Engineer: The starting design is a nanobody against a type II toxin-antitoxin system toxin of the bacterial RelE/ParE family.

Target: MTYRLEFTARSKAQLGKLPKNAQVRLAERIAALADDPRPPGSRKIKGHSDCYRIRWGDYRIVYTIVDKDLVVLVVCAGHRREVYERLASMEPTIRQLRREELD

Starting nanobody: QVQLVESGGGSVQAGGSLRLSCAASGVTSGVLTMGWFRQAPGKQREFVAAINLVIDITYYADSVKGRFTITRDNAKNTMYLQMDSLKPEDTAVYYCNARLYRSGGRKYDYWGQGTQVTVSS

Co-folded model of the target and the binder:
């Protein structure tokens, strides 16, 4: 099964601000999600609907999985300190984005 | 079986322009980057430009920055290199490259046959 990879405009902008080596390495890990959206290095984020994170060094990618439509939606990226601190406030936004991707 | 076919090379006077094309076939998924390298006689192949297709960001060698522009036509599966303000030192064979990522962590590099660019004084 192959998942479609999608990005919010915010997550693309956030990725573009990272150091170039982090962009390359995170892009490799994101690409692998199409074949396995829950790889051994992923962690489910408690309290958020089907949200996961993958990492490289000090940097994180947060994504949500819509298994029904075979979609992986990358919702934010950044340094580990910034990504986790904002996640709780993002839940309504993530839920809306999941509905828009489905519809 | 990925195949890359370059076109658009040729001869031009200094200050002129050329546009190279790279048509990709046999590519279904997993493409990480596409880009251009060049090799002048007696020199090592050097990086020119690339686009990271996962995050949609472009990169340029310092020697071509501001003069060359890489773009992609997603509908045609074709990548372009617009080369402006050409100099004799840009004379080289230009190669299209694609790097793919597959499950299991393996990366594959594919190369085109090359197209000659000659810039005369």
């Amino acid at each position: 099964m192959t998942y479609r990879l999608e990005f919010t405009a915010r997550s693309k902008a956030q990725l573009g601000k990272l150091p170039k080596n982090a962009q390359v390495r995170l892009a490799e890990r994101i690409a692998a999600l199409a074949d396995d959206p829950r790889p051994p290095g992923s962690r489910k984020i408690k309290g958020h609907s089907d949200c996961y994170r993958i990492r490289w060094g000090d940097y994180r990618i947060v994504y949500t999985i819509v298994d029904k439509d075979l979609v992986v939606l990358v919702v934010c990226a950044g340094h580990r300190r910034e990504v986790y601190e904002r996640l709780a406030s993002m839940e309504p936004t993530i839920r809306q984005l999941r509905r828009e991707e489905l519809d | 079986q990925v195949q890359l076919v370059e076109s658009g090379g040729g001869s031009v006077q200094a200050g002129g322009s050329l546009r190279l094309s790279c048509a990709a076939s046999g590519v279904t998924s997993g493409v990480l980057t596409m880009g251009w390298f060049r090799q002048a006689p007696g020199k090592q192949r050097e990086f020119v430009a690339a686009i990271n297709l996962v995050i949609d960001i472009t990169y340029y060698a310092d020697s071509v920055k501001g003069r060359f522009t890489i773009t992609r036509d997603n509908a045609k599966n074709t990548m372009y290199l617009q080369m402006d303000s050409l100099k004799p030192e840009d004379t080289a064979v230009y190669y299209c490259n694609a790097r793919l990522y597959r499950s299991g962590g393996r990366k594959y590099d594919y190369w085109g046959q090359g197209t000659q660019v000659t810039v005369s004084s």

Numbering is sequential along each chain, with no antibody scheme. How does the nanobody sit?

Analyst: Mainly against a helical face of the target. From CDR2, Val54 touches the target's Ala27, Ile30 and Ala31, Ile55 touches Leu15 and Ala27, and Tyr59 lies against Lys20 and hydrogen-bonds to Gln23. Leu32 in CDR1 meets the target's Glu28. From CDR3, Tyr101 touches the target's Ala32, while Lys107 forms a salt bridge with Glu28 but sits near the like-charged Arg25. All structures and binding outcomes here are computed, not measured.

Engineer: What does the binder's Arg102 to Lys do?

Analyst: Arg102, in CDR3, has no steady contact with the target, and the mutant is predicted to bind about as well. Lysine keeps the charge and finds no partner either. The start remains the working design.

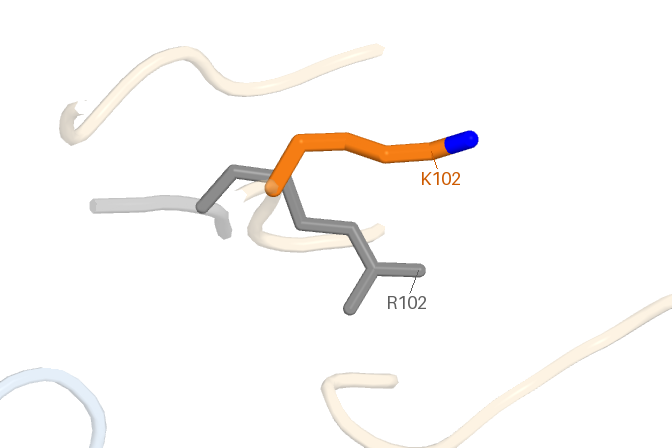
Arg102 to Lys, with no target residue near enough to draw; close-ups show the old side chain in gray, the new in orange and target residues in blue. Only one of the repeated predictions is pictured each time, with dashes for its possible hydrogen bonds; the discussion ignores those that don't recur across predictions.

Engineer: And next door, Tyr101 to Trp?

Analyst: Tyr101 rests on the target's Ala32. The modelled interaction is essentially unchanged. Tryptophan touches the same alanine, so the larger ring seems to add nothing, and tyrosine stays.

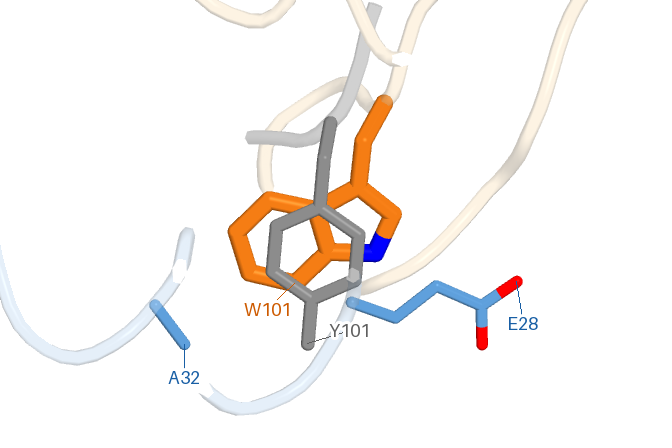
Tyr101 to Trp, with the target's Glu28 and Ala32.

Engineer: What about Val54 to Trp, in CDR2?

Analyst: Valine sits against the target's Ala27, Ile30 and Ala31. This mutant is predicted to bind worse, and has no reliable placement to read contacts from. The patch is nonpolar, but tryptophan's double ring may be too bulky for it in this pose.

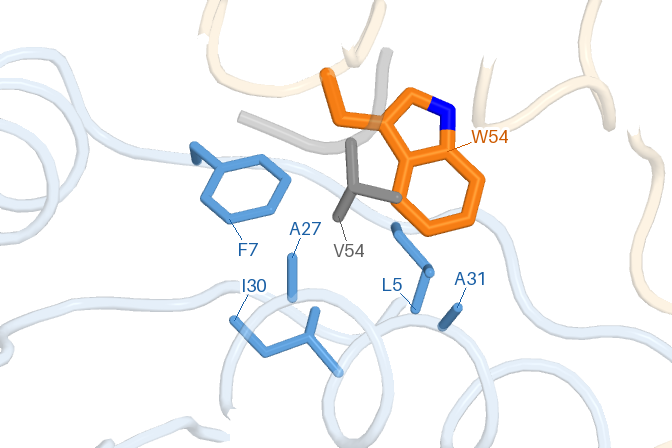
Val54 to Trp, with the target's Leu5, Phe7, Ala27, Ile30 and Ala31.

Engineer: How does Ile55 to Ser fare?

Analyst: Ile55 covers the target's Leu15 and Ala27. With serine, the modelled interaction gets weaker and the pose becomes uncertain. A small polar side chain probably leaves that greasy surface uncovered.

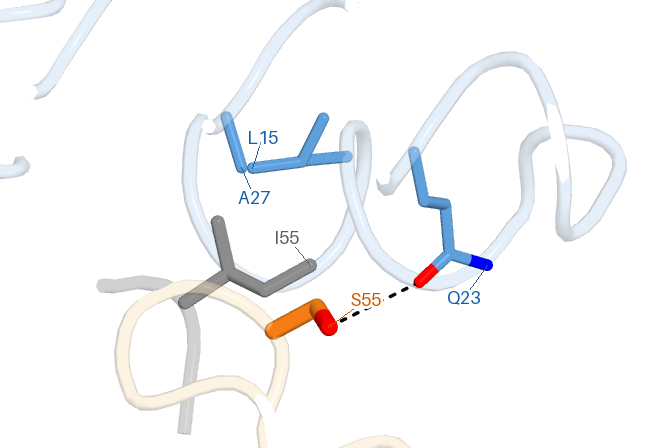
Ile55 to Ser, with the target's Leu15, Gln23 and Ala27.

Engineer: Suppose Asn52 to Leu and Ile55 to Val come together.

Analyst: Asn52, also in CDR2, only grazes the target's Gln23, Val24 and Ala27, while Ile55 has its Leu15 and Ala27 contacts. The pair is predicted to bind worse, with no dependable pose. Valine's shorter reach would fit the serine result, but either replacement could be responsible. Neither is kept.

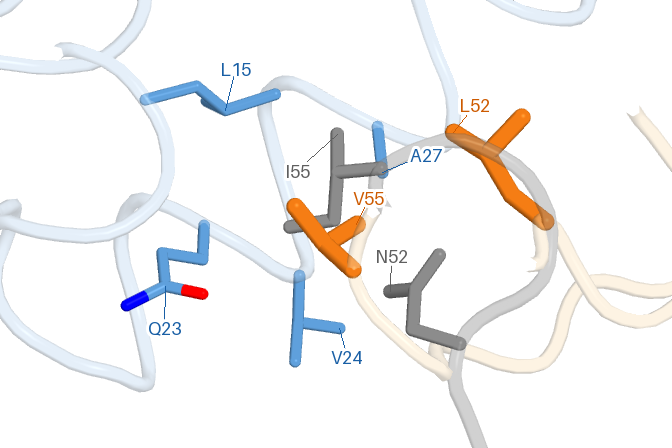
Asn52 to Leu and Ile55 to Val, with the target's Leu15, Gln23, Val24 and Ala27.

Engineer: What happens with Tyr59 to His?

Analyst: Tyrosine lies along the target's Lys20 and hydrogen-bonds to Gln23. The modelled interaction weakens, and the mutant cannot be placed with confidence. Histidine is shorter and may fail to reproduce those contacts in the starting pose.

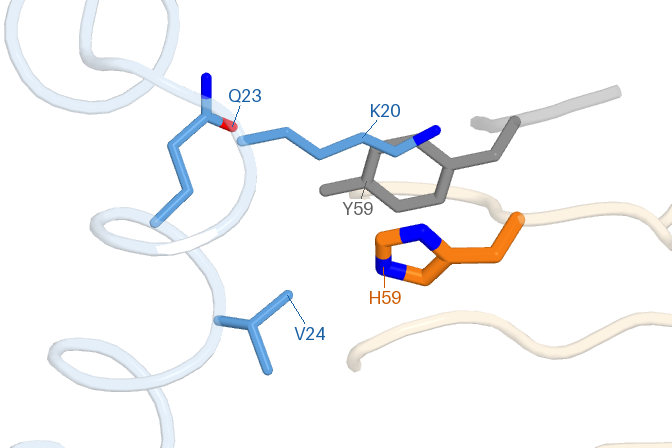
Tyr59 to His, with the target's Lys20, Gln23 and Val24.

Engineer: Back in CDR3, what about Ser103 to Trp?

Analyst: Ser103 makes no lasting contact. The mutant is predicted to bind better and becomes the working design. Tryptophan reaches the target's Arg29 and Ala32 on the helix, Pro39 and Pro40 in a loop, and the target's Ile54. Prolines offer good surfaces for a flat aromatic ring, which may explain the gain.

The pose also shifts. The binder's Ser29 gains a hydrogen bond to the backbone of the target's Tyr3, and Leu32 adds the target's Ala27 and Ala31. Meanwhile Tyr59 loses the target's Lys20 and Gln23, and Tyr101 leaves Ala32.

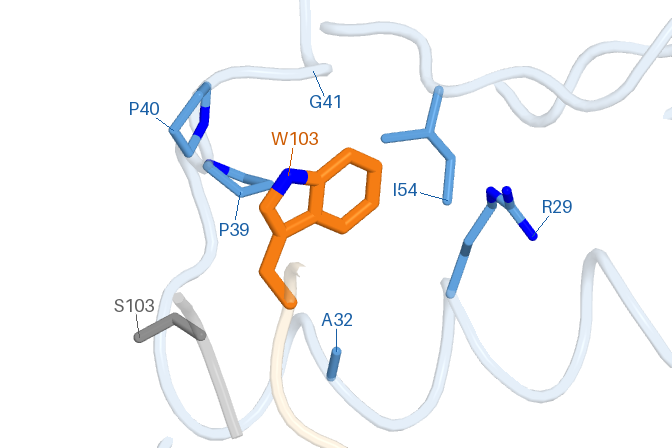
Ser103 to Trp, with the old binder laid onto the new pose and the target's Arg29, Ala32, Pro39, Pro40, Gly41 and Ile54.

Engineer: With Trp103 in place, what does Leu32 to Tyr do?

Analyst: This CDR1 leucine now lies against the target's Ala27, Glu28 and Ala31. The modelled interaction gets weaker, leaving no trustworthy pose. Alanines let a partner come close to the helix, so a long aromatic side chain may not have room.

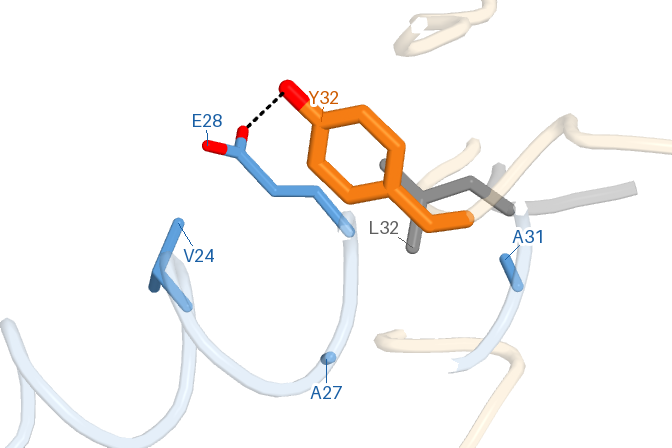
Leu32 to Tyr, with the target's Val24, Ala27, Glu28 and Ala31.

Engineer: And Leu32 to Ile?

Analyst: Starting from the same three contacts, this mutant is predicted to bind far worse, and its placement is unresolved. Isoleucine matches leucine in size and greasiness but branches closer to the backbone, so shape probably matters here.

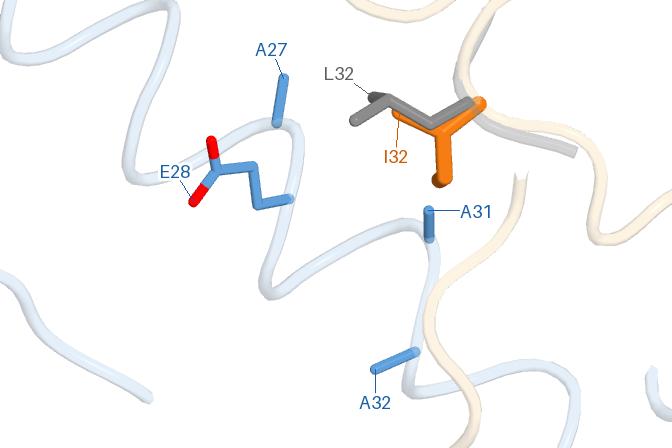
Leu32 to Ile, laid onto the working design's pose, with the target's Ala27, Glu28, Ala31 and Ala32.

Engineer: What of Leu32 to Pro?

Analyst: Again the leucine on the target's Ala27, Glu28 and Ala31 goes, and the modelled interaction gets much weaker. No clear pose emerges. Proline lacks leucine's reach and constrains the backbone, and either could spoil a close fit. Leu32 stays.

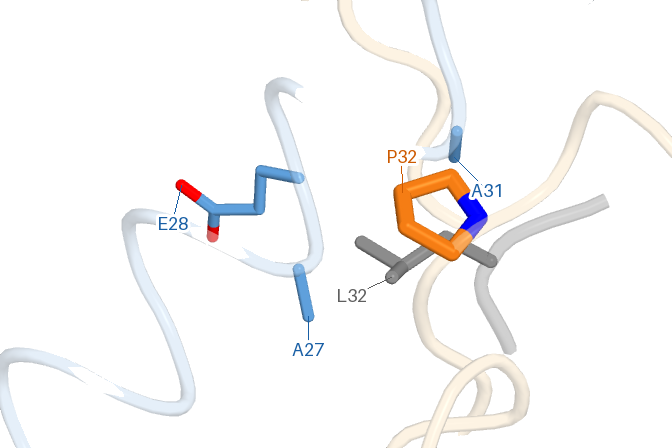
Leu32 to Pro, with the target's Ala27, Glu28 and Ala31.

Engineer: How does Trp103 to Leu compare?

Analyst: Tryptophan spans the target's Arg29, Ala32, Pro39, Pro40 and Ile54. The leucine mutant is predicted to bind worse and has no settled position. Taken with serine, this suggests the site needs a broad ring, and that being nonpolar is not enough.

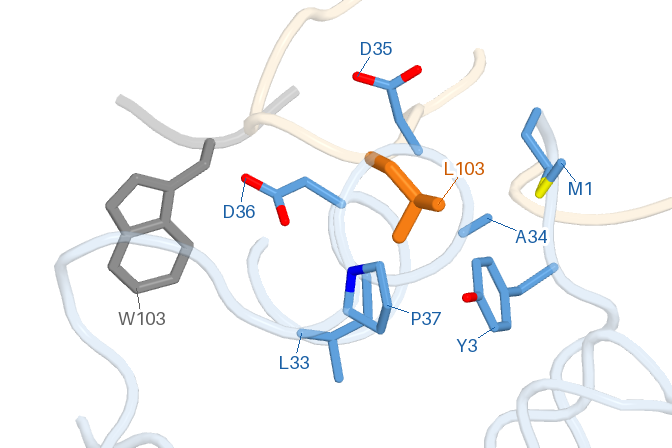
Trp103 to Leu, laid onto the working design's pose, with target residues including Tyr3, Leu33, Ala34, Asp35 and Pro37.

Engineer: What if Leu32 to Tyr is combined with Asp56 to Asn?

Analyst: Leu32 has its three helix contacts, and Asp56 in CDR2 just brushes the target's Lys12. Predicted binding is far worse than for the working design, with no reliable pose. Tyr32 alone cost less, so Asn56 seems to add harm, perhaps by removing a negative charge near that lysine. It is not tested alone, and both replacements are dropped.

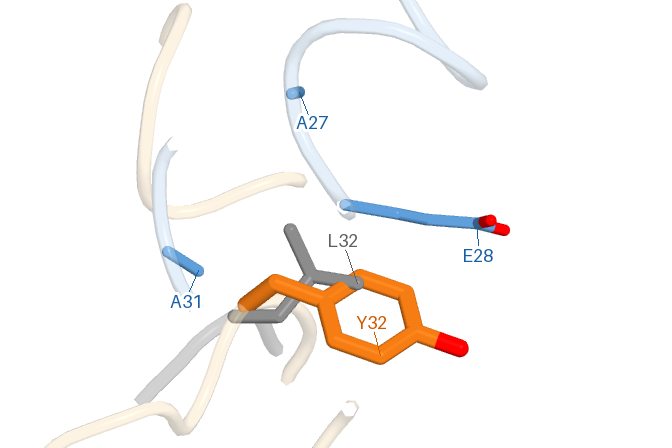
Leu32 to Tyr from the double mutant, with the target's Ala27, Glu28 and Ala31.

Engineer: What does Tyr59 to Met do?

Analyst: Since the pose shifted, Tyr59 only skims the target's Val24. The modelled interaction stays about level. Methionine makes no steady contact, and Trp103 loses the target's Arg29 and Ile54 without evident cost. Position 59 seems to matter less in this pose than at the start. Tyrosine is retained.

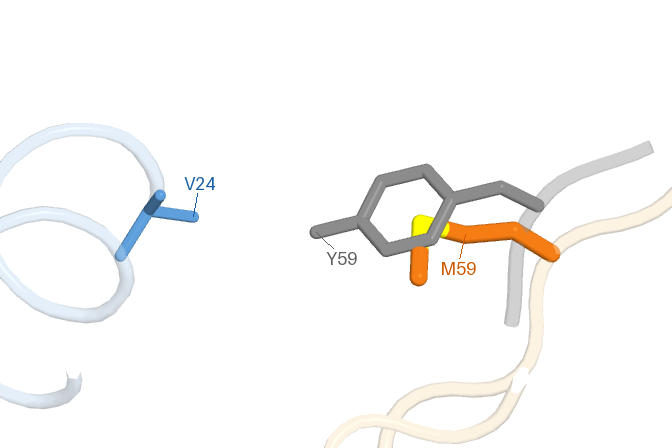
Tyr59 to Met, with the target's Val24.

Engineer: And Gly30 to Ala, in CDR1?

Analyst: Gly30 makes only faint contact with the target's Leu5, Ala31 and Ala34. The mutant is predicted to bind much worse, and cannot be positioned reliably. Such light contacts hardly explain that. There may be no room for even a methyl group, or the loop may need a backbone shape that glycine allows.

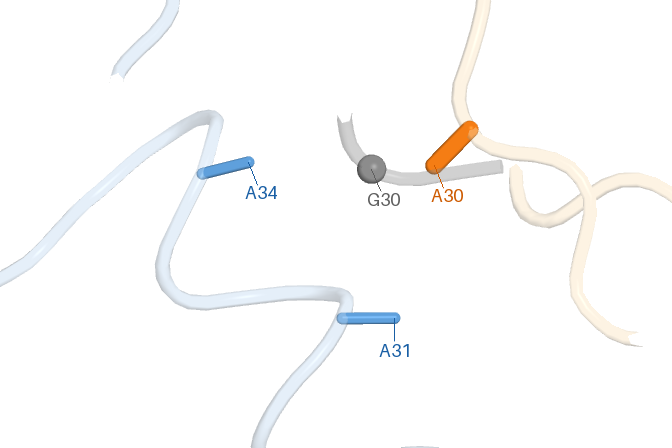
Gly30 to Ala, with the target's Ala31 and Ala34.

Engineer: What about Val54 to Phe together with Tyr101 to Phe?

Analyst: In the working design, Val54 touches the target's Phe7, Ala27 and Ile30, with a backbone hydrogen bond to Lys12, and Tyr101 rests on Glu28. The modelled interaction gets stronger, so both replacements are carried forward. Phe54 contacts the target's Leu5, Phe7, Ala27, Ile30 and Ala31, while Phe101 keeps Glu28.

A single ring plausibly fills the nonpolar patch between strand and helix better than valine, though this pair alone cannot assign credit. Tryptophan at 54 is larger, and was tried before the pose shifted.

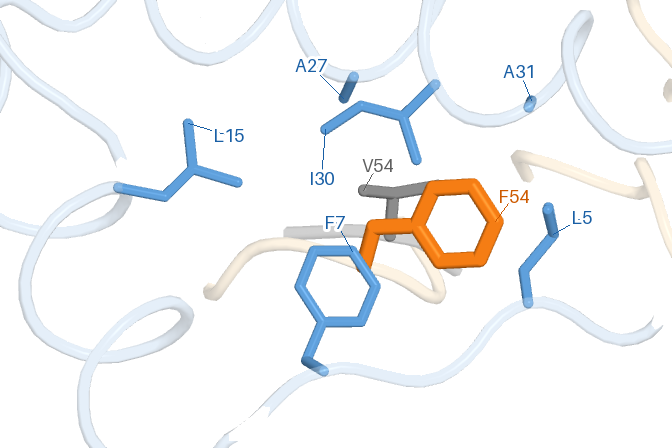
Val54 to Phe, with the target's Leu5, Phe7, Leu15, Ala27, Ile30 and Ala31.

Engineer: And Phe101 to Tyr, keeping Phe54?

Analyst: Phe101 lies against the target's Glu28. This mutant is predicted to bind better and becomes the working design. Tyrosine touches the same glutamate, and Leu32 loses the target's Ala31, so the contacts don't explain the gain. The hydroxyl may simply suit a polar neighborhood. With tyrosine restored, the earlier improvement can be credited to Phe54.

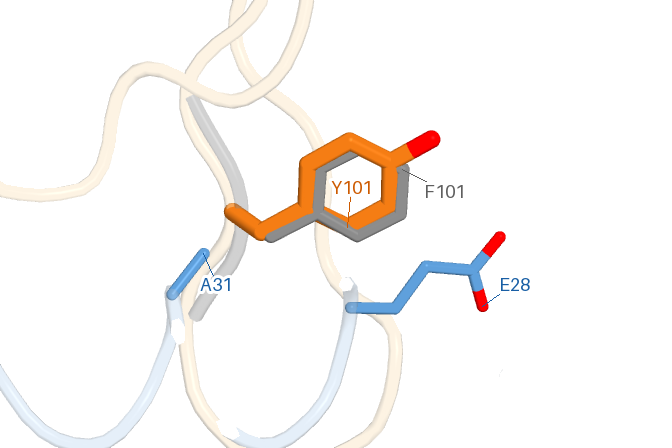
Phe101 to Tyr, with the target's Glu28 and Ala31.

Engineer: What does Gly30 to Asp do?

Analyst: Glycine still sits just within reach of the target's Leu5, Ala31 and Ala34. The modelled interaction becomes far weaker, with no credible pose. Aspartate brings a charge to a nonpolar spot, but since alanine also fared badly, crowding or backbone shape is the likelier shared cause. Gly30 stays.

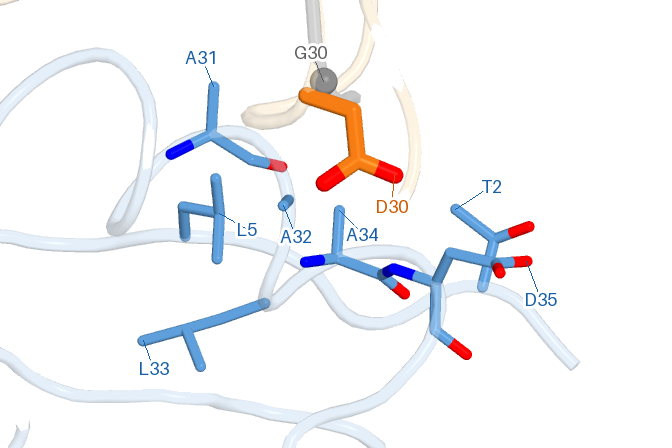
Gly30 to Asp, laid onto the working design's pose, with target residues including Thr2, Leu5, Ala31, Ala34 and Asp35.

Engineer: Which design is best overall?

Analyst: The one carrying Val54 to Phe and Ser103 to Trp. It is predicted to bind far better than the start, with moderate confidence in the modelled interface.

Final nanobody: QVQLVESGGGSVQAGGSLRLSCAASGVTSGVLTMGWFRQAPGKQREFVAAINLFIDITYYADSVKGRFTITRDNAKNTMYLQMDSLKPEDTAVYYCNARLYRWGGRKYDYWGQGTQVTVSS

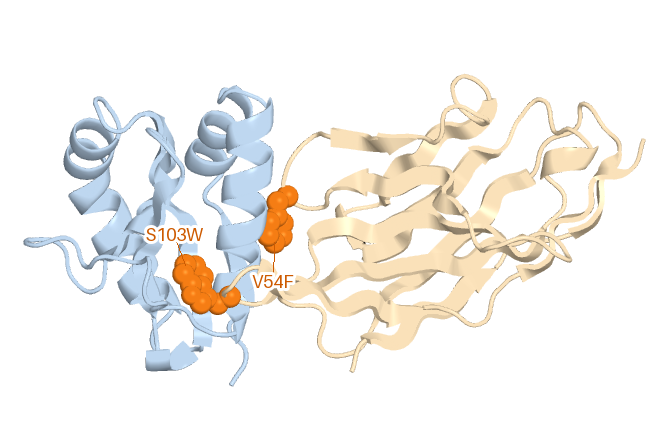
The whole final complex, with the target pale blue, the binder pale orange and the side chains that differ from the start as orange spheres.

Engineer: So what does this target want from a binder?

Analyst: The predictions favor close nonpolar cover of the helix around its Ala27 and Ala31, with an aromatic ring on either side. The binder's Phe54 covers the target's Leu5, Phe7, Ala27, Ile30 and Ala31, and Trp103 ends up against Ala32, Pro39 and Gly41. Leucine is preferred at binder position 32, against the target's Ala27 and Glu28, and isoleucine at 55, against Leu15, Gln23, Val24 and Ala27. Tyrosine does better than phenylalanine at 101, and position 30 favors glycine.

Around that core, the binder's Val27 touches the target's Thr2, Ser29 hydrogen-bonds to the Tyr3 backbone, Ile57 meets Lys20, and Arg102 now forms a salt bridge with Asp35. None of these contacts is tested directly.

The predictions argue against adding a side chain at 30, reshaping Leu32, or shrinking Ile55 or Trp103. More tentatively, they disfavor tryptophan at 54 and losing the charge on Asp56.